# Nanobody mutations at the interface with a Sphingobacterium redoxin

The target was a redoxin domain-containing protein from Sphingobacterium.

Target sequence: MLQKKSFLFAIILFFAVKLHAQVPDSIPPFHKFKDYEHGATFSRDSLNKDHKQVFILYDAGCGHCQELGYEFSKAIPELDSLVDYYFIAMQEKPLVEGYINMFAKDLKNYSNVKFLHDPEGEFILNFHPKNFPATYIYDRKTFKLLFQVDGESKVVKMLPFLKKQKQ

Starting nanobody sequence: QVQLVESGGGMVQPGGSLRLSCAASGFTFRDAYMSWVRRAPGKGPEWVSVIFANSNTASYADSVEGRFTISRDNAKNTLYLQMNSLKPEDTALYYCARLGSSPIGDLRSYWGQGTQVTVSS

Computed backbone of the complex, before any changes:
Amino acid sequence: MLQKKSFLFAIILFFAVKLHAQVPDSIPPFHKFKDYEHGATFSRDSLNKDHKQVFILYDAGCGHCQELGYEFSKAIPELDSLVDYYFIAMQEKPLVEGYINMFAKDLKNYSNVKFLHDPEGEFILNFHPKNFPATYIYDRKTFKLLFQVDGESKVVKMLPFLKKQKQ
Amino acid sequence: QVQLVESGGGMVQPGGSLRLSCAASGFTFRDAYMSWVRRAPGKGPEWVSVIFANSNTASYADSVEGRFTISRDNAKNTLYLQMNSLKPEDTALYYCARLGSSPIGDLRSYWGQGTQVTVSS
């Protein structure tokens, strides 16, 4: 009777250790993101496989997120154009418009930058971020993870993945 | 117990200047993103300026850029807003805010009681 209980405890401990979901090695599914400008659905099938994919989960009122948007806005003229950037928020359009206008205005001039609404929290459920902002960089073609960081307000750590590679 | 106490508001004619102060306590001031937010009569809140953590880098609303300057004194735990070339449309209650930056789901911002700025002839 005691040995059967010990075996059960070992199984429970094994499952308990797996409660924390890991950062996905490949871009996970998502189906219900919507473009803030027109409300068009944006899903994993919408991604351009010829470009690296950058996902940024942010909150419009979060200071680190505001600084990161500002940093990307300053850096983007020097970054590789074969990279797509997706700024993802759960907040409603007026808050996101305020964020863009104050911290990231120049990003609206770039066709490879999209601001997407995640009203149902698919990003958190599938990408498993731990802090705001959360940045994920995935490779072209394979969509394998190249870099991930939580709580980072600067772009400097990301630059090796976002600048043109020398031939 | 974050505490933010604004001061320096008052009445001024168009074209005048005011300097707002915000005394902060209850958190590590230098590590905080700090902001000024204003609320005009009958209107919702409007972001005025944000100064970044551990930095003097700042962003401004278009309506105040070039006229207002946000600054911080980390030794005195004090945030400032220098307001020059004031216009009647700058009339508002001005709040000092400590912005949230937290684990997912805890993005609380803290606000003071505000200081009134009135710009009229």

All structures and binding effects were computed, and only experiments could confirm them.

## Asn56Asp

The starting nanobody served as the first reference. Its CDR2 residue Asn56, which had no lasting contact with the target, was changed to aspartate. Predicted affinity fell. The variant could not be placed reliably on the target, and the contacts did not explain the loss.

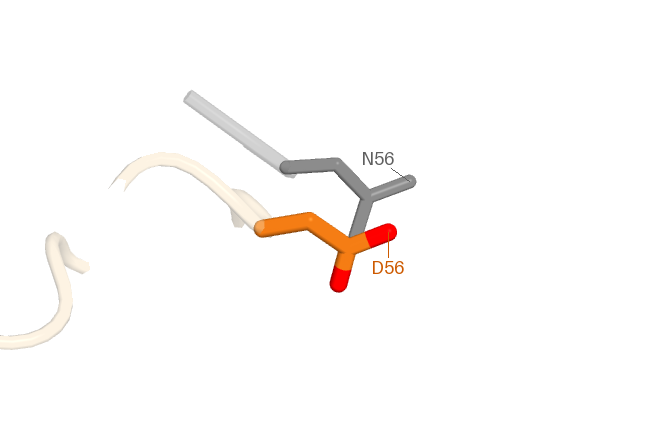
Asn56Asp, with the old side chain gray and the new one orange; target residues, blue in close-ups, are too distant to appear here. These views use one predicted model apiece and draw its polar contacts as dashes; the text counts only contacts that most of the models share.

## Pro103Gly

Pro103 in CDR3, which grazed target Lys130 and Asn131, became glycine. The result was a large predicted loss, with no well-defined binding mode. Proline restricts the backbone whereas glycine frees it, so the loop may have become too mobile in this sequence context.

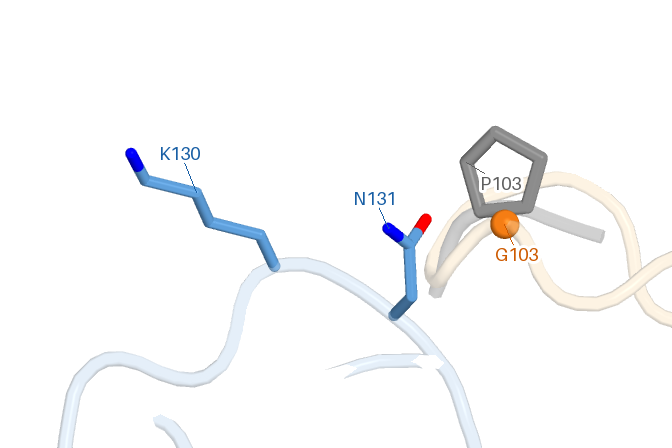
Pro103Gly beside target Lys130 and Asn131.

## Tyr33Ser + Ser101Ala

Tyr33 in CDR1 lay against target Gly63, His64 and Glu67 and hydrogen-bonded to Glu67, while Ser101 in CDR3 contacted His64. Shortening them to serine and alanine was predicted to be strongly deleterious. No reliable complex emerged. Loss of the broad aromatic contact was a plausible cause, although the two effects were not separated.

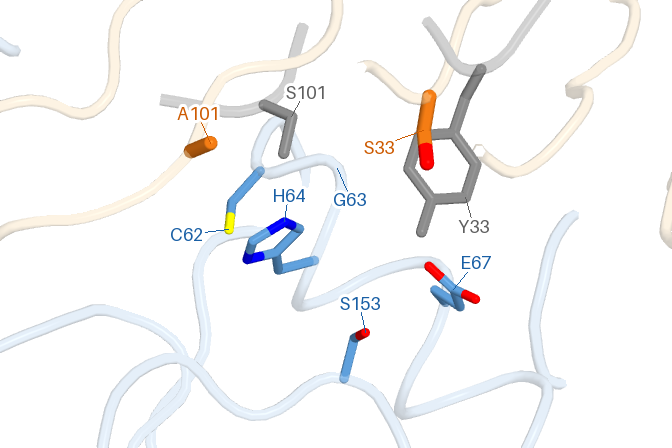
Tyr33Ser + Ser101Ala with target residues including Gly63, His64 and Glu67.

## Ser102Thr + Leu107Trp

In CDR3, Ser102 lightly touched target Asn131 and Phe132, and Leu107 rested against target Asp59 and Phe132. Enlarging them to threonine and tryptophan gave a predicted loss and left the binding geometry uncertain. Crowding near Phe132 was possible, but neither mutation could be singled out.

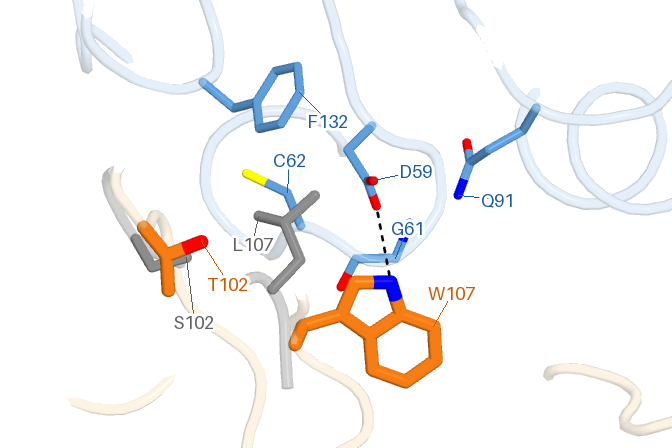
Ser102Thr + Leu107Trp with target residues including Asp59, Cys62 and Phe132.

## Pro103Asp + Leu107Pro

Aspartate replaced binder Pro103, at the edge of target Lys130 and Asn131, and proline replaced binder Leu107, which contacted target Asp59 and Phe132. Predicted affinity fell sharply, and no dependable arrangement was found. Removing one proline and adding another may have reshaped CDR3.

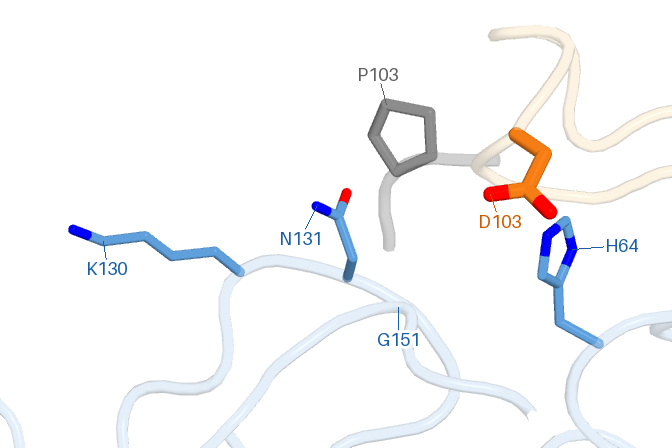
Pro103Asp, overlaid on the reference pose, near target His64, Lys130 and Asn131.

## Gly100Leu + Pro103Tyr

Gly100 in CDR3 formed a main-chain hydrogen bond with target Gly63, and Pro103 skimmed target Lys130 and Asn131. Introducing leucine and tyrosine produced a large predicted loss. The nanobody's placement became doubtful. A side chain at position 100 could have obstructed the close backbone approach, though the tyrosine may also have contributed.

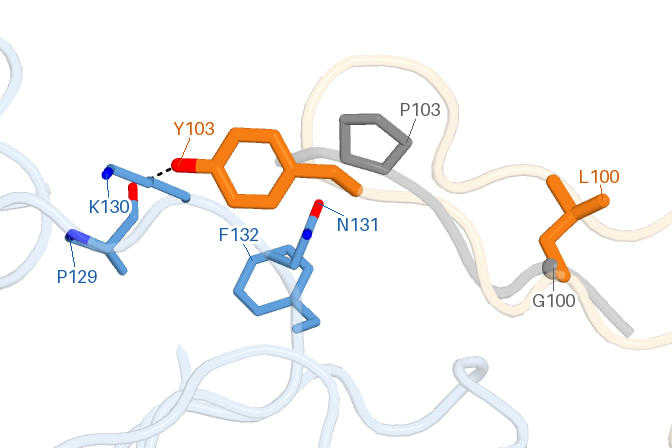
Gly100Leu + Pro103Tyr with target Pro129, Lys130, Asn131 and Phe132.

## Leu99Gln + Pro103Gly

Leu99 in CDR3, in marginal contact with target Gly61, Gly63 and Gln66, became glutamine, while Pro103, beside target Lys130 and Asn131, again became glycine. The pair gave a large predicted gain, and this variant became the reference.

Gln99 packed against target Gln66, and Gly103 only brushed Asn131. Binder framework residue Trp47 gained contacts with target Ala60, Leu95 and Gly98, whereas binder Ile104 lost its contact with target Ile124. Because Pro103Gly alone had been strongly unfavorable, Leu99Gln made the difference in that background. Its amide probably suited the polar surroundings of Gln66 better than leucine did. Whether Gly103 helped once Gln99 was present remained unknown.

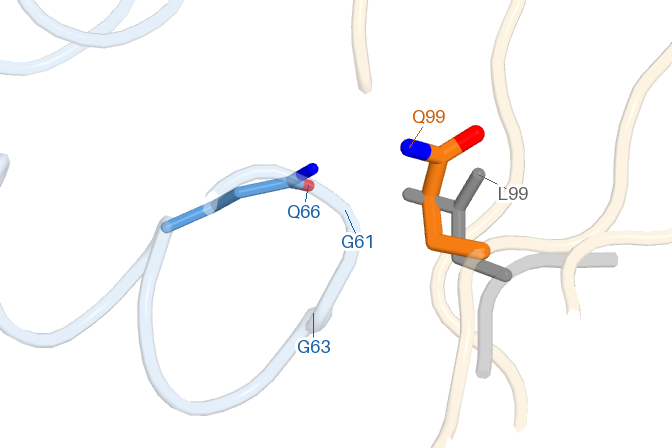
Leu99Gln beside target Gly61, Gly63 and Gln66.

## Tyr33Trp + Leu107Pro

In the new reference, tryptophan replaced Tyr33, the hydrogen-bond partner of target Glu67, and proline replaced Leu107, which lay against target Asp59 and Phe132. The combination was predicted to be strongly deleterious. It yielded no trustworthy complex, perhaps because contacts in CDR1 and CDR3 were disturbed together.

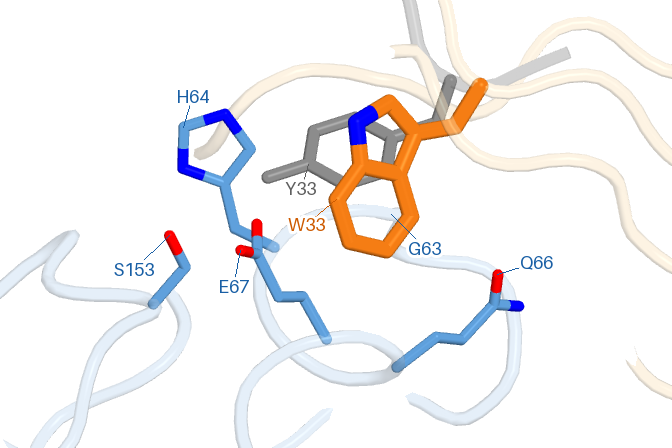
Tyr33Trp with target residues including Gly63, His64 and Glu67.

## Phe29Val + Tyr33Trp

Within CDR1, Phe29 had no persistent target contact, while Tyr33 covered target Gly63, His64 and Glu67. With valine and tryptophan in their places, predicted affinity fell steeply. The binding mode was unresolved. The indole may have fitted the tyrosine site poorly, or the smaller residue 29 may have weakened the loop's internal support.

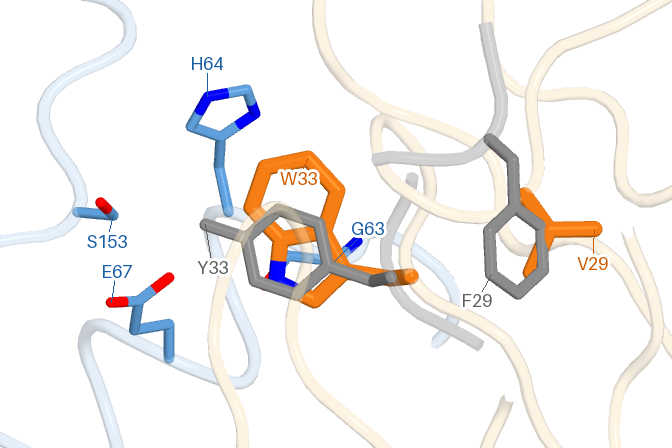
Phe29Val + Tyr33Trp with target Gly63, His64, Glu67 and Ser153.

## Tyr33Phe + Ser101Thr

This variant removed the hydroxyl of binder Tyr33, which hydrogen-bonded to target Glu67, and added a methyl group to binder Ser101, now in faint contact with target Cys62 and His64. A large predicted loss followed.

Phe33 retained the ring's contacts but lacked the hydrogen bond, and Thr101 grazed only Cys62. Binder Gln99 lost its packing with target Gln66, and binder Trp47 exchanged target Leu95 for Gly61. This suggested that the tyrosine hydroxyl mattered, although an effect of Thr101 could not be excluded.

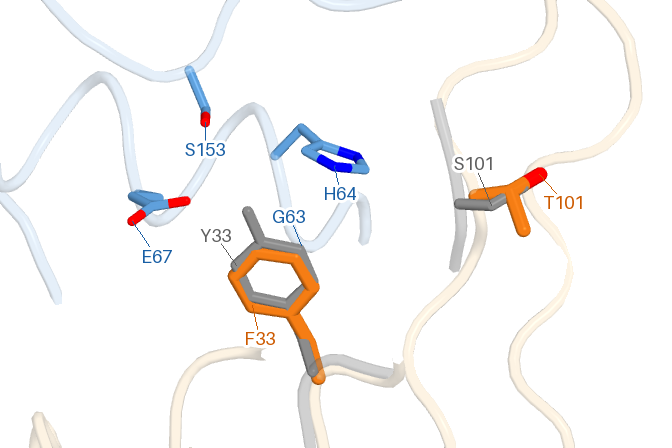
Tyr33Phe + Ser101Thr with target Gly63, His64, Glu67 and Ser153.

## Phe52Arg + Thr57Met

In CDR2, Phe52 contacted target Glu67 and Tyr70, and Thr57 also met Tyr70. Substituting arginine and methionine was predicted to be highly deleterious, and no clear orientation emerged. Arginine can pair with glutamate, but lost aromatic packing or the longer methionine may have outweighed any such attraction.

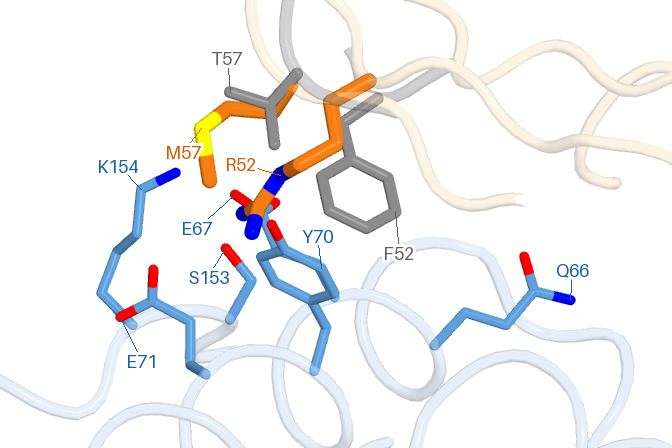
Phe52Arg + Thr57Met, overlaid on the reference pose, near target Glu67, Tyr70 and Glu71.

## Leu107Pro

Binder Leu107, which sat against target Asp59 and Phe132, was now changed to proline alone. Predicted affinity fell. Pro107 made no sustained contact with the target, while binder Trp47 picked up target Gly61. The compact proline ring probably could not reach the surface that leucine had covered.

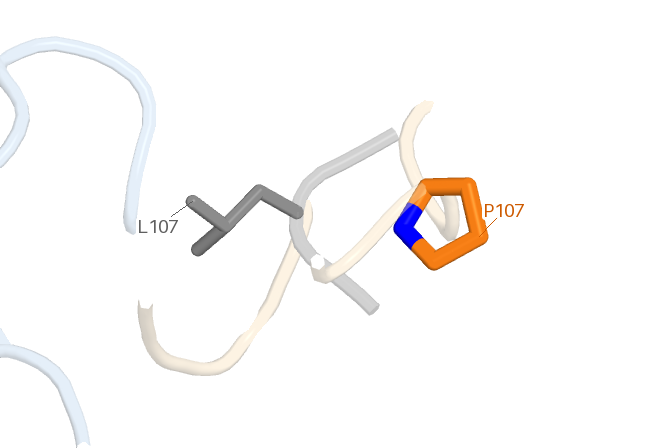
Leu107Pro, with the reference binder overlaid on the variant's pose and no target residue near enough to draw.

## Ser102Ile

In the reference, Ser102 of CDR3 contacted target His64 and shared a backbone hydrogen bond with target Phe132. Isoleucine was predicted to be neutral and was not carried forward. It preserved both interactions and added packing against target Asn131 and Phe132, so the extra contact brought no evident benefit.

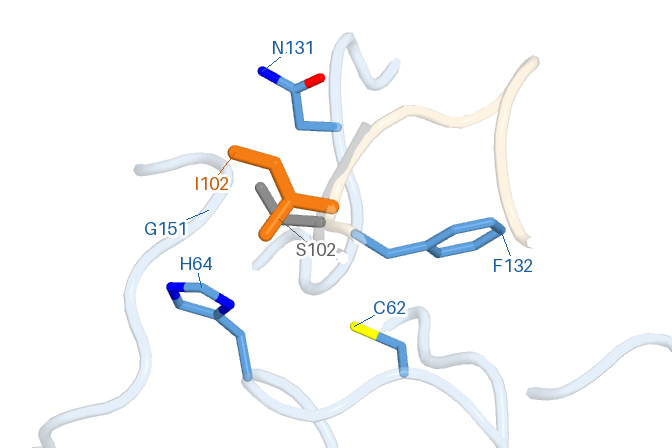
Ser102Ile with target residues including His64, Asn131 and Phe132.

## Tyr33Thr + Ser102Leu

Threonine replaced binder Tyr33, over target Gly63, His64 and Glu67, and leucine replaced binder Ser102, next to target His64 and Phe132. The outcome was a large predicted loss, without a convincing bound structure. Since position 102 had tolerated the similarly sized isoleucine, removal of the tyrosine was the likelier, though unproven, cause.

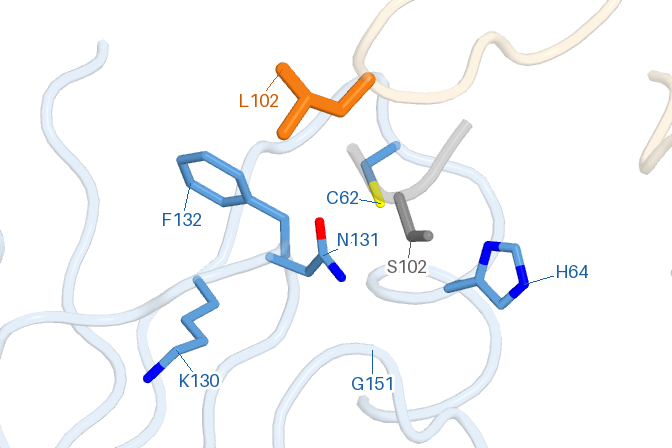
Ser102Leu, overlaid on the reference pose, near target His64, Asn131 and Phe132.

## Thr57Ile

Thr57 in CDR2, which leaned on target Tyr70, became isoleucine. The mutation was predicted to be deleterious. Ile57 still met Tyr70, so the contacts offered no explanation; the site may prefer threonine's smaller size or its polarity.

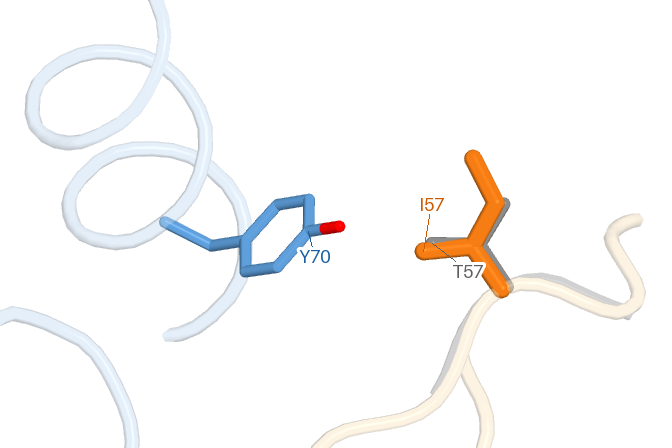
Thr57Ile beside target Tyr70.

## Tyr33Arg + Gln99Ile

Binder Tyr33, hydrogen-bonded to target Glu67, became arginine, and binder Gln99, packed against target Gln66, became isoleucine. Predicted affinity fell greatly, and the complex could not be modelled with confidence. Losing the aromatic ring, restoring a nonpolar residue at position 99, or both may have spoiled the fit to this target helix.

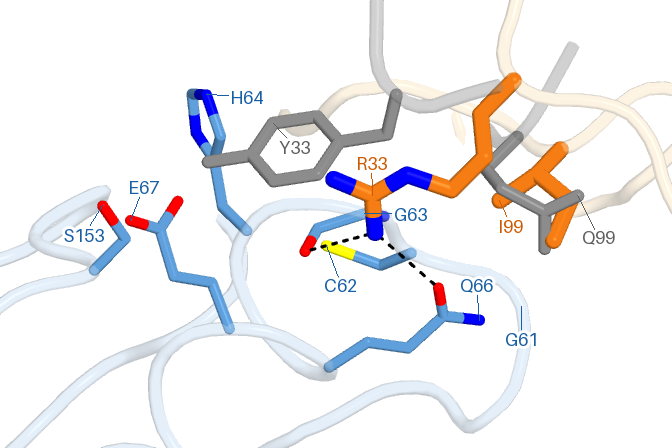
Tyr33Arg + Gln99Ile with target residues including His64, Gln66 and Glu67.

## Ser102Gly

This mutation removed the side chain of binder Ser102, which touched target His64 while its backbone bonded to target Phe132. It was predicted to be beneficial, and the variant became the reference. Gly102 gave up the His64 contact but kept the hydrogen bond. Given the neutral result with isoleucine, side-chain packing seemed dispensable here, and glycine may have let the backbone form that bond with less strain.

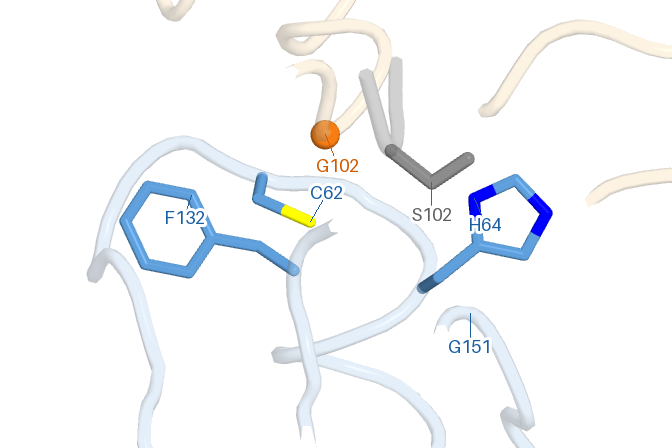
Ser102Gly with target Cys62, His64, Phe132 and Gly151.

## Leu99Gln + Ser102Gly + Pro103Gly

The best design carried these three CDR3 mutations. It showed a large predicted gain over the starting nanobody, and its interface was modelled with confidence.

Final sequence: QVQLVESGGGMVQPGGSLRLSCAASGFTFRDAYMSWVRRAPGKGPEWVSVIFANSNTASYADSVEGRFTISRDNAKNTLYLQMNSLKPEDTALYYCARQGSGGIGDLRSYWGQGTQVTVSS

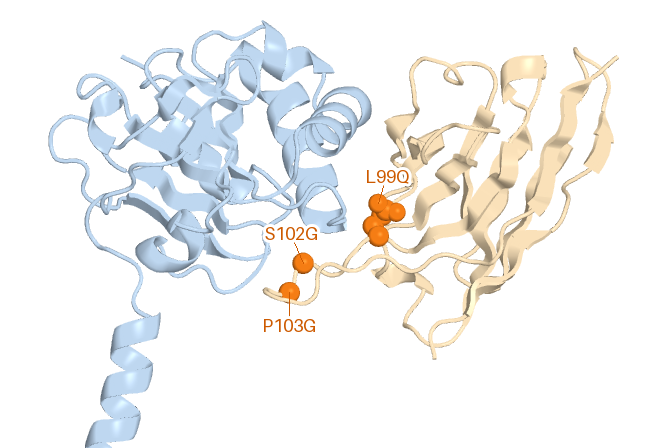
The final complex, with the target pale blue, the binder pale orange and the side chains that differ from the start as orange spheres.

Along the target helix spanning Gly63 to Tyr70, the predictions favored a binder with tyrosine at position 33, supplying both a ring and a hydrogen bond to target Glu67, and polar glutamine at position 99, facing target Gln66. They also favored keeping binder Phe52 and Thr57 against target Tyr70. In CDR3, glycines at 100 and 102 bonded to the target backbone, the former at Gly61 and Gly63 and the latter at Phe132, while aliphatic Ile104 and Leu107 packed around Phe132.

Binder Trp47, Val50 and Ser59 covered the hydrophobic patch around target Phe103, and binder Asp62 formed a salt bridge with target Lys105, although these positions, like 104, were never varied.

The predictions argued against aspartate at binder position 56, isoleucine at 57, proline at 107, and glycine at 103 without Gln99. Every variant that replaced Tyr33, Phe52 or Gly100 showed a large predicted loss, though always with a second mutation present. Overall, they favored preserving the aromatic and aliphatic contacts while keeping CDR3 small where its backbone met the target's.